# Fitting a minibinder to an ABM domain-containing protein

The chemical problem at this site is how to cover greasy side chains while accommodating the acidic and polar groups among them. The target, an ABM domain-containing protein from Geodermatophilus sabuli, presents this mixture across both helices and strands.

Target sequence: MIIVAGTLTVAPEDREAYLDGCRAVVEQARAAPGCLEFAIGPDLVEDGRITVLERWRGRAELEAFRGSGPDDAQTAVLLAADVTEYDVVRAHDGPPLALPPSIGSPAASALLGKGVRDLRDVAALTERELLSWHGVGPKAVTRLREALAEAGLTFAG

Starting binder, 80 residues: SEEKEEKIRQVEAMFNIIVRVIERFEEAGKISSKQARQLIRKARRAKRRAIRAIENGDASANYGAELYYLFIFVAYVARQ

Backbone model:
Amino acid sequence: MIIVAGTLTVAPEDREAYLDGCRAVVEQARAAPGCLEFAIGPDLVEDGRITVLERWRGRAELEAFRGSGPDDAQTAVLLAADVTEYDVVRAHDGPPLALPPSIGSPAASALLGKGVRDLRDVAALTERELLSWHGVGPKAVTRLREALAEAGLTFAG
Amino acid sequence: SEEKEEKIRQVEAMFNIIVRVIERFEEAGKISSKQARQLIRKARRAKRRAIRAIENGDASANYGAELYYLFIFVAYVARQ
């Protein structure tokens, strides 16, 4: 999943006309394959400031919607201004399921280094995989198993 | 038709706004005169493509996206 978010700024007297012109891109994007959200709106406080939010199923769908317009270098640069593209590696419904502090600093650091921050990330792993990681011992795995069970989850395999 | 004329008016307004933003960045020294000319030329081509798509009734043309993403690119260049 790809999120594109940020702000644009125009002269305050230009914002309404600019947003009116954006109706077409919003309508076209929302009808495009893989578009999950496409929103452009005025900031409540700062005149001339415009908020942008896009959410796409994948990069292929986003790239297809952007079309054959600017070259790849131009497209890559769009992501670095006041508008940022986020490559969402994992998305979880509902509130965060924090890792238990009882696993200790070595295990917590090892999990974070692999991008594991939530018990639902842990549920995608096997006990064998976790034990293979430097800093993750049998006690840490036992505590993770207990936390998974309390959340109604289990290890992958 | 009246809907086509309104869409073309909106595209022209977007183009004029983008050009004003580019000119302000140039005046502020955030982009060079060469960069400003290149960006305005890109904006003008994007405008012409959009108007052509509207006039031809090309429903497959993503005419709104090109000007929108060009504005985002202009903002990026100005911060470098």
């Amino acid at each position: 999943m790809i999120i594109v978010a940020g702000t644009l700024t125009v002269a305050p007297e230009d914002r309404e006309a600019y947003l009116d012109g954006c109706r077409a891109v919003v309508e076209q994007a929302r009808a495009a394959p893989g578009c999950l959200e496409f929103a452009i709106g005025p900031d409540l406080v700062e005149d001339g400031r415009i908020t942008v939010l896009e959410r796409w199923r994948g990069r292929a769908e986003l790239e297809a919607f952007r079309g054959s317009g600017p070259d790849d270098a131009q497209t890559a640069v769009l992501l670095a201004a006041d508008v940022t593209e986020y490559d969402v590696v994992r998305a979880h419904d509902g509130p965060p399921l924090a890792l238990p502090p009882s696993i200790g600093s070595p295990a917590a650091s090892a999990l974070l280094g692999k991008g594991v921050r939530d018990l639902r990330d842990v549920a995608a792993l096997t006990e064998r995989e976790l034990l293979s990681w430097h800093g993750v011992g049998p006690k840490a795995v036992t505590r993770l198993r207990e936390a998974l069970a309390e959340a109604g989850l289990t290890f992958a395999g | 038709s009246e809907e086509k004329e309104e869409k073309i008016r909106q595209v022209e307004a977007m183009f004029n706004i983008i050009v004003r933003v580019i000119e302000r960045f140039e005046e502020a020294g955030k982009i060079s005169s060469k960069q400003a000319r290149q960006l305005i030329r890109k904006a003008r081509r994007a405008k012409r493509r959009a108007i052509r798509a509207i006039e031809n009734g090309d429903a497959s043309a993503n005419y709104g996206a090109e000007l929108y993403y060009l504005f985002i690119f202009v903002a990026y260049v100005a911060r470098q």

All structures and binding changes here come from computation, with no measurement to confirm them. Each design is made from the running best, initially the starting binder, and compared with it. Mutations are always in the binder.

## The rim and the face of helix 3

Y76W enlarges a helix 3 tyrosine that rests against target V77, A80 and A81. Predicted binding is weaker. The complex cannot be modelled with confidence, so there are no reliable contacts to explain why.

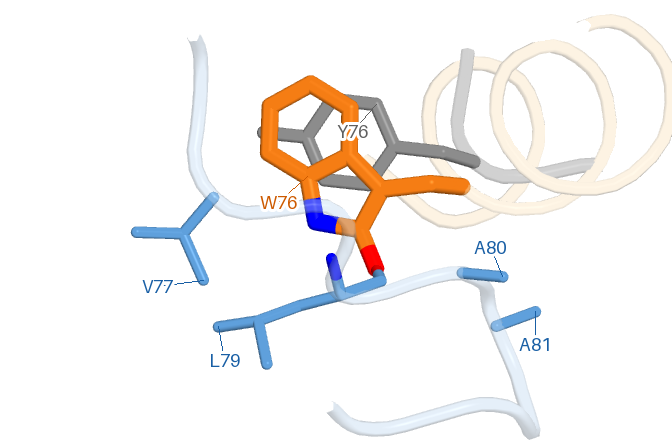
Y76W beside target V77, A80 and A81, with the old side chain gray, the new one orange and target residues blue. In every panel, a dashed line is a polar contact in that particular model; only those that persist from model to model count as bonds in the text.

In helix 1, Q10D replaces a glutamine touching target D20 and G21. Predicted binding stays about the same, and the design is not kept. The shorter aspartate reaches only G21, which suggests that the D20 contact contributes little.

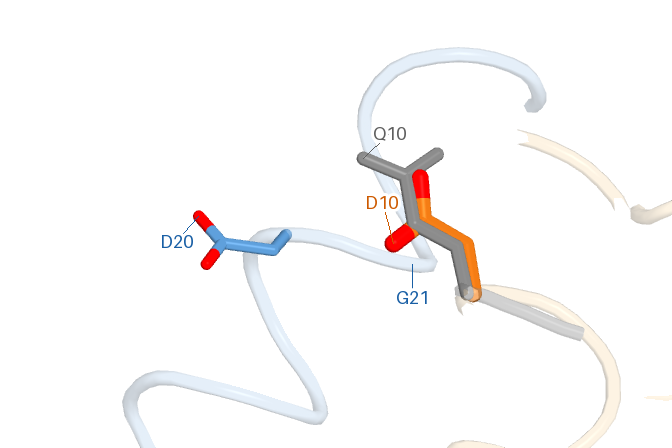
Q10D with target D20 and G21.

A65F puts a ring on the helix 3 alanine that lies against the target's own F65. This is expected to hurt. No dependable binding mode emerges; one possibility is that the gap only has room for a small side chain.

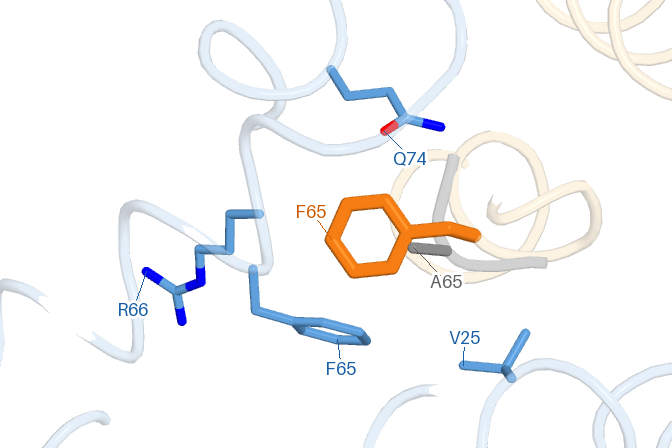
A65F with target V25, F65, R66 and Q74.

F71M changes a helix 3 phenylalanine in contact with target L8, V10 and Y18. Predicted binding is stronger, making this the running best. Methionine keeps L8 and Y18 but gives up V10. A flexible chain may settle between these hydrophobic residues more easily than a rigid ring.

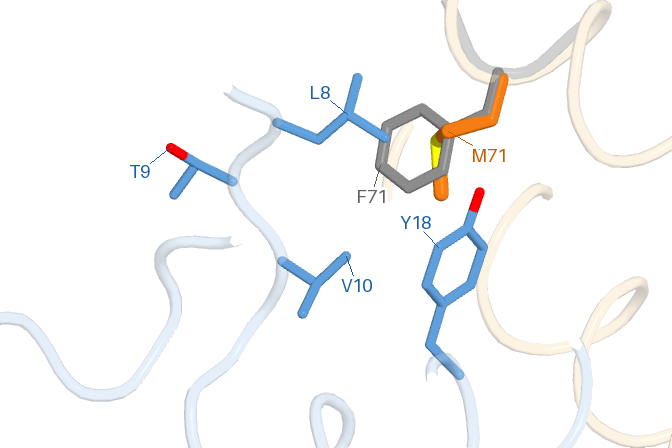
F71M with target L8, V10 and Y18.

## The hydrophobic patch around target L8 and Y18

I17T alters a helix 1 isoleucine nestled among target V10, D14, A17 and Y18. The mutation is expected to hurt. Threonine loses A17 and brings a hydroxyl into a largely nonpolar contact. Burying that group is the likely cost, since it must give up hydrogen bonds to water.

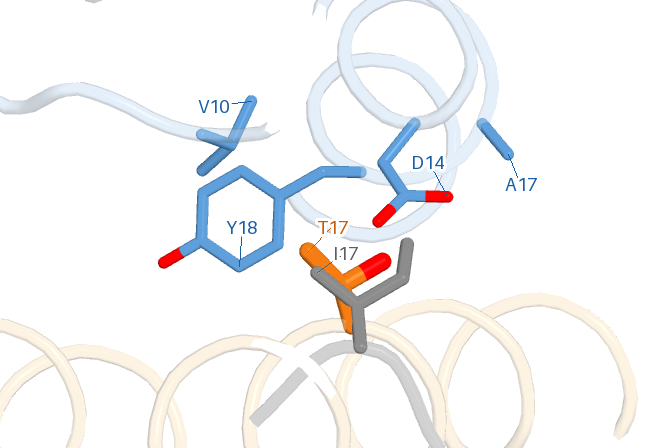
I17T with target V10, D14, A17 and Y18.

On helix 3, I72Q swaps out an isoleucine touching target L8, A80 and V83. Predicted binding weakens. Glutamine retains only V83, and its amide is probably a poor match for this greasy surface.

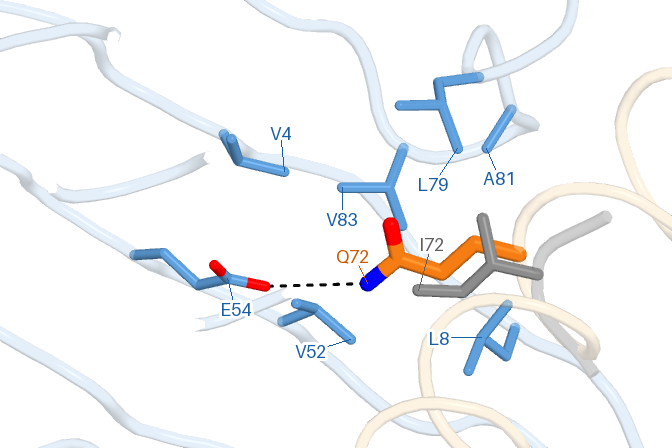
I72Q with target L8, V52, E54 and V83.

## The loop before helix 3 and the polar edges

The next design combines N62L and A75T. In the loop, binder N62 touches target F65 and hydrogen-bonds to its backbone, while A75 in helix 3 has no consistent partner. Together they are expected to help, and both join the running best.

Binder L62 trades the hydrogen bond for contact with target Q28 while staying against F65, and T75 reaches target L8. Either could add useful buried surface, but their contributions cannot be separated.

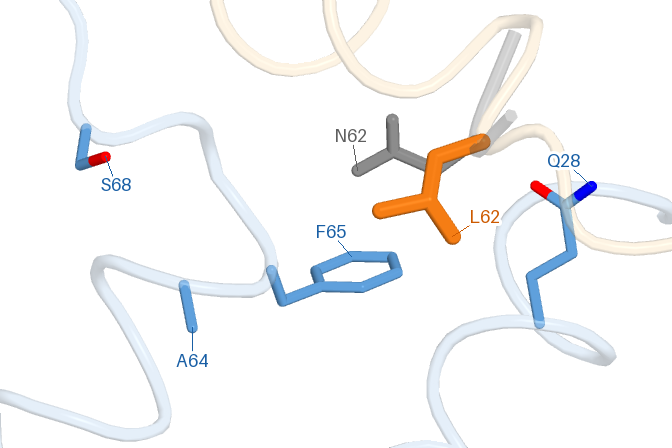
N62L with target Q28 and F65.

F73R introduces a charge where a helix 3 phenylalanine lies along target Q74, T75 and V77. Predicted binding is much weaker. Arginine hydrogen-bonds to Q74 but leaves the other two, and binder T75 moves from target L8 to D82. One polar bond apparently cannot replace the ring's broad packing.

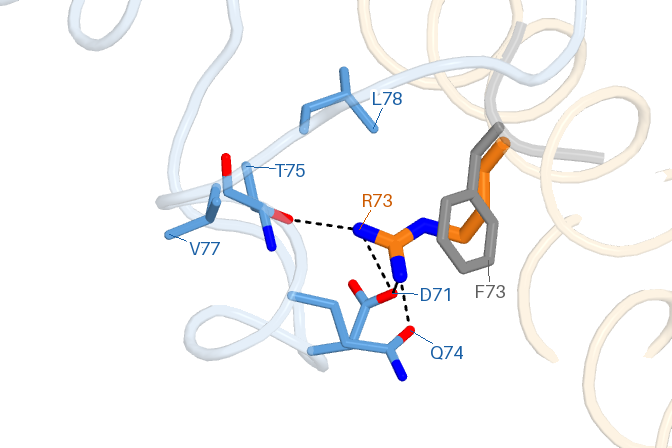
F73R with target Q74, T75 and V77.

R20Q neutralizes the helix 1 arginine that forms a salt bridge with target D14. This is expected to hurt badly. Glutamine still hydrogen-bonds to D14, and binder R24 picks up a salt bridge to it, but binder I17 loses target V10 and M71 loses target L8. The charge pair at position 20 may therefore help hold the neighboring hydrophobic contacts in place.

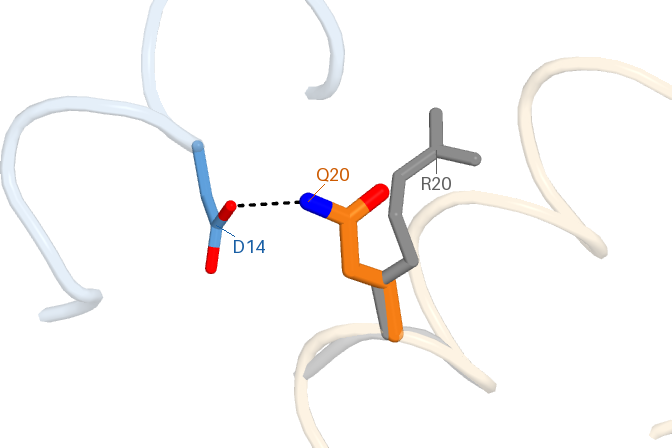
R20Q with target D14, the old binder overlaid on the new pose.

## Packing along helices 1 and 3 and the loop

I17M and I72W come together. Binder I17 sits among target V10, D14, A17 and Y18, while I72 now only grazes target L8, V52 and E54. Predicted binding falls sharply.

Methionine loses V10. Tryptophan reaches target T7, L8, V52 and V83, but binder Y68 loses its hydrogen bond to target E54, and binder Y69 no longer packs against that glutamate. The indole may crowd these tyrosines, although neither mutation is isolated here.

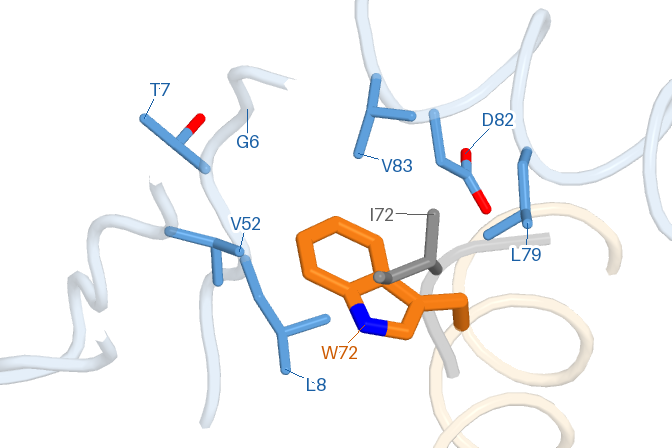
I72W with target T7, L8, V52 and V83.

Another pair, M14F and Y76K, changes a helix 1 methionine touching target Y18 and G21 and the tyrosine beside target V77 and A80. The resulting design has much weaker predicted binding.

The binder shifts on the target, with F14 adding target C22 and K76 moving to target A81 and D82. Binder I17 loses target V10 and D14, and binder L62 loses target Q28. This design alone cannot show which mutation is responsible.

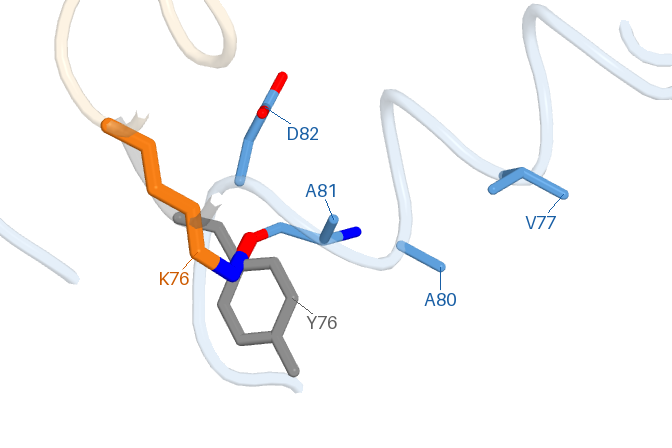
Y76K with target V77, A80, A81 and D82.

Back in the loop, L62M replaces the leucine against target Q28 and F65. Predicted binding is essentially unchanged, so leucine stays. Methionine touches the same two residues, suggesting that this spot accepts more than one nonpolar shape.

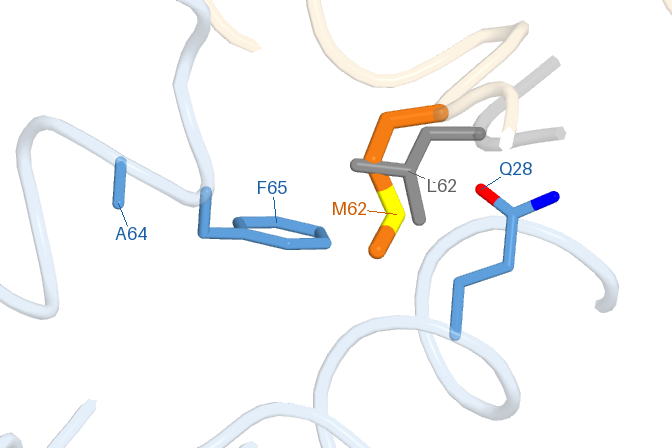
L62M with target Q28 and F65.

M14F now appears alone, again replacing the methionine against target Y18 and G21. It is expected to hurt a great deal. The ring adds target C22, but binder I17 loses target V10 and D14, and the salt bridge from binder R20 to D14 breaks.

The ring probably pushes helix 1 out of position. M14F would be enough to account for the earlier pair's decline, leaving the effect of Y76K unknown.

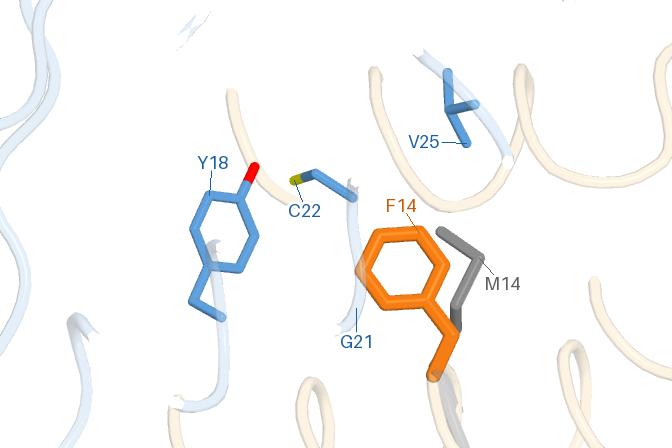
M14F with target Y18, G21, C22 and V25, the old binder overlaid on the new pose.

I18P changes a helix 1 isoleucine that only brushes target Y18. Predicted binding is far weaker. Proline touches Y18, but binder M14 and M71 both lose it. Proline has no backbone NH to donate within a helix, so local distortion is a plausible cause.

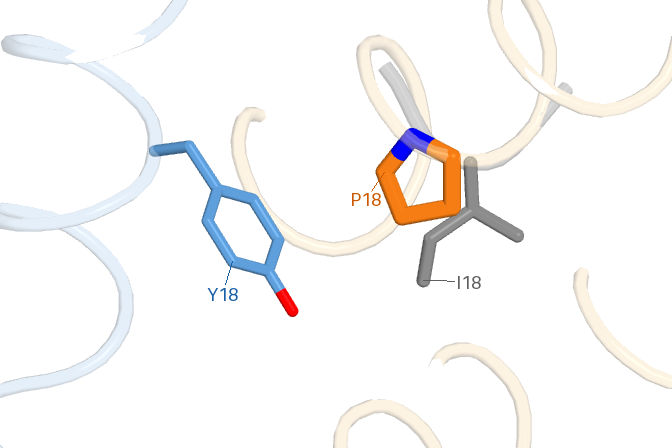
I18P with target Y18.

I72L moves the branch point of the isoleucine that lightly touches target L8, V52 and E54. This is expected to help, and it is carried into the running best. Leucine sits more firmly against L8 and V52, and the backbone of binder Y63 gains a hydrogen bond to target Q28. The two side chains are isomers, so the gain probably reflects shape, perhaps aided by leucine's greater preference for helices.

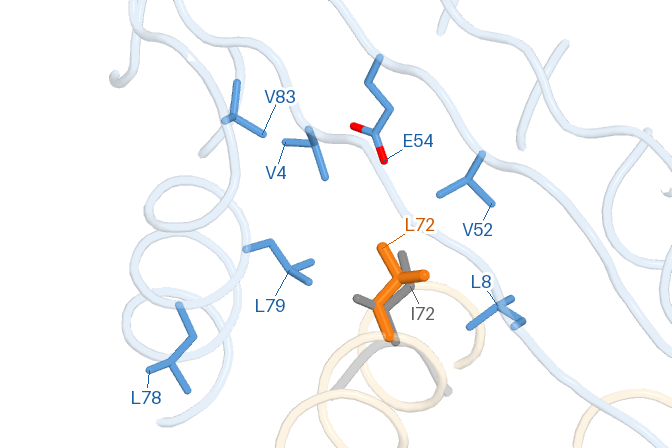
I72L with target L8, V52 and E54.

I17V trims one carbon from the isoleucine among target V10, D14, A17 and Y18. Predicted binding holds roughly level, and isoleucine is retained. Valine loses A17, just as the similarly shaped threonine did. That comparison points to the hydroxyl, more than the smaller size, as threonine's problem.

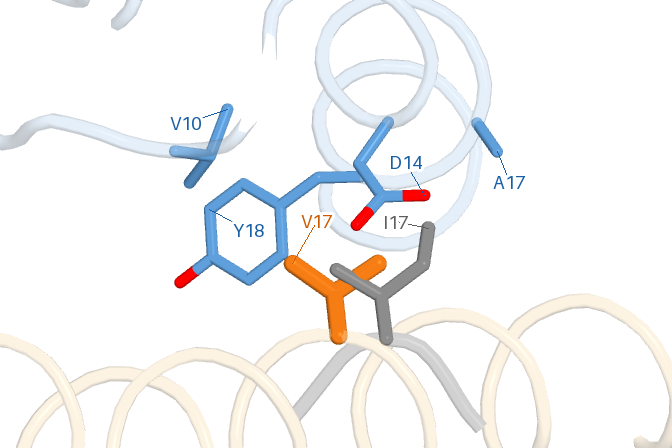
I17V with target V10, D14, A17 and Y18.

M14W and M71F make two methionines aromatic: binder M14, against target Y18 and G21, and binder M71, against target L8 and Y18. Predicted binding drops steeply. The placement of the binder is too uncertain to read contacts from. Both mutations are suspect, since phenylalanine was less favorable than methionine at each position in single comparisons.

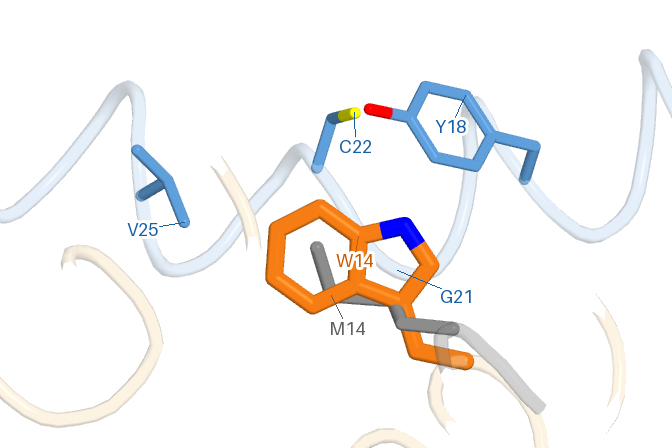
M14W with target Y18, G21, C22 and V25.

## The assembled interface

The overall best design carries N62L, F71M, I72L and A75T. Its predicted binding is far stronger than that of the starting binder, and its interface is modelled with confidence.

Final sequence: SEEKEEKIRQVEAMFNIIVRVIERFEEAGKISSKQARQLIRKARRAKRRAIRAIENGDASALYGAELYYLMLFVTYVARQ

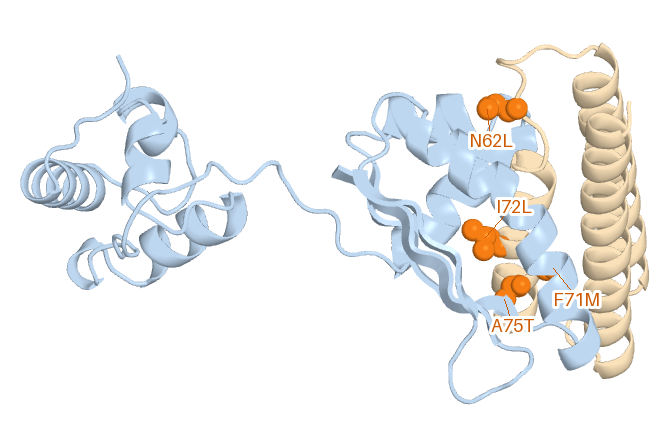
The whole final complex, with the target pale blue, the binder pale orange and side chains that differ from the start as orange spheres.

## What this target wants

The predictions favor moderately sized, nonaromatic hydrophobic side chains around target L8 and Y18: methionine at binder positions 14 and 71, isoleucine or valine at 17, and leucine at 72. They also favor leucine or methionine at loop position 62 together with threonine at 75, though the benefit of each is unresolved.

Around these, the models support keeping binder R20 paired with target D14, a small residue at 65, phenylalanine at 73, and tyrosine over tryptophan at 76. Binder Y68 and Y69 pack extensively and hydrogen-bond to target E54, but neither was varied. Position 10 tolerates glutamine or aspartate.

The predictions argue against rings at 14, 65 and 71, polar replacements at 17, 72 and 73, loss of the charge at 20, and proline at 18. They favor side chains that fit without displacing their neighbors, since a new contact often comes at the expense of existing ones.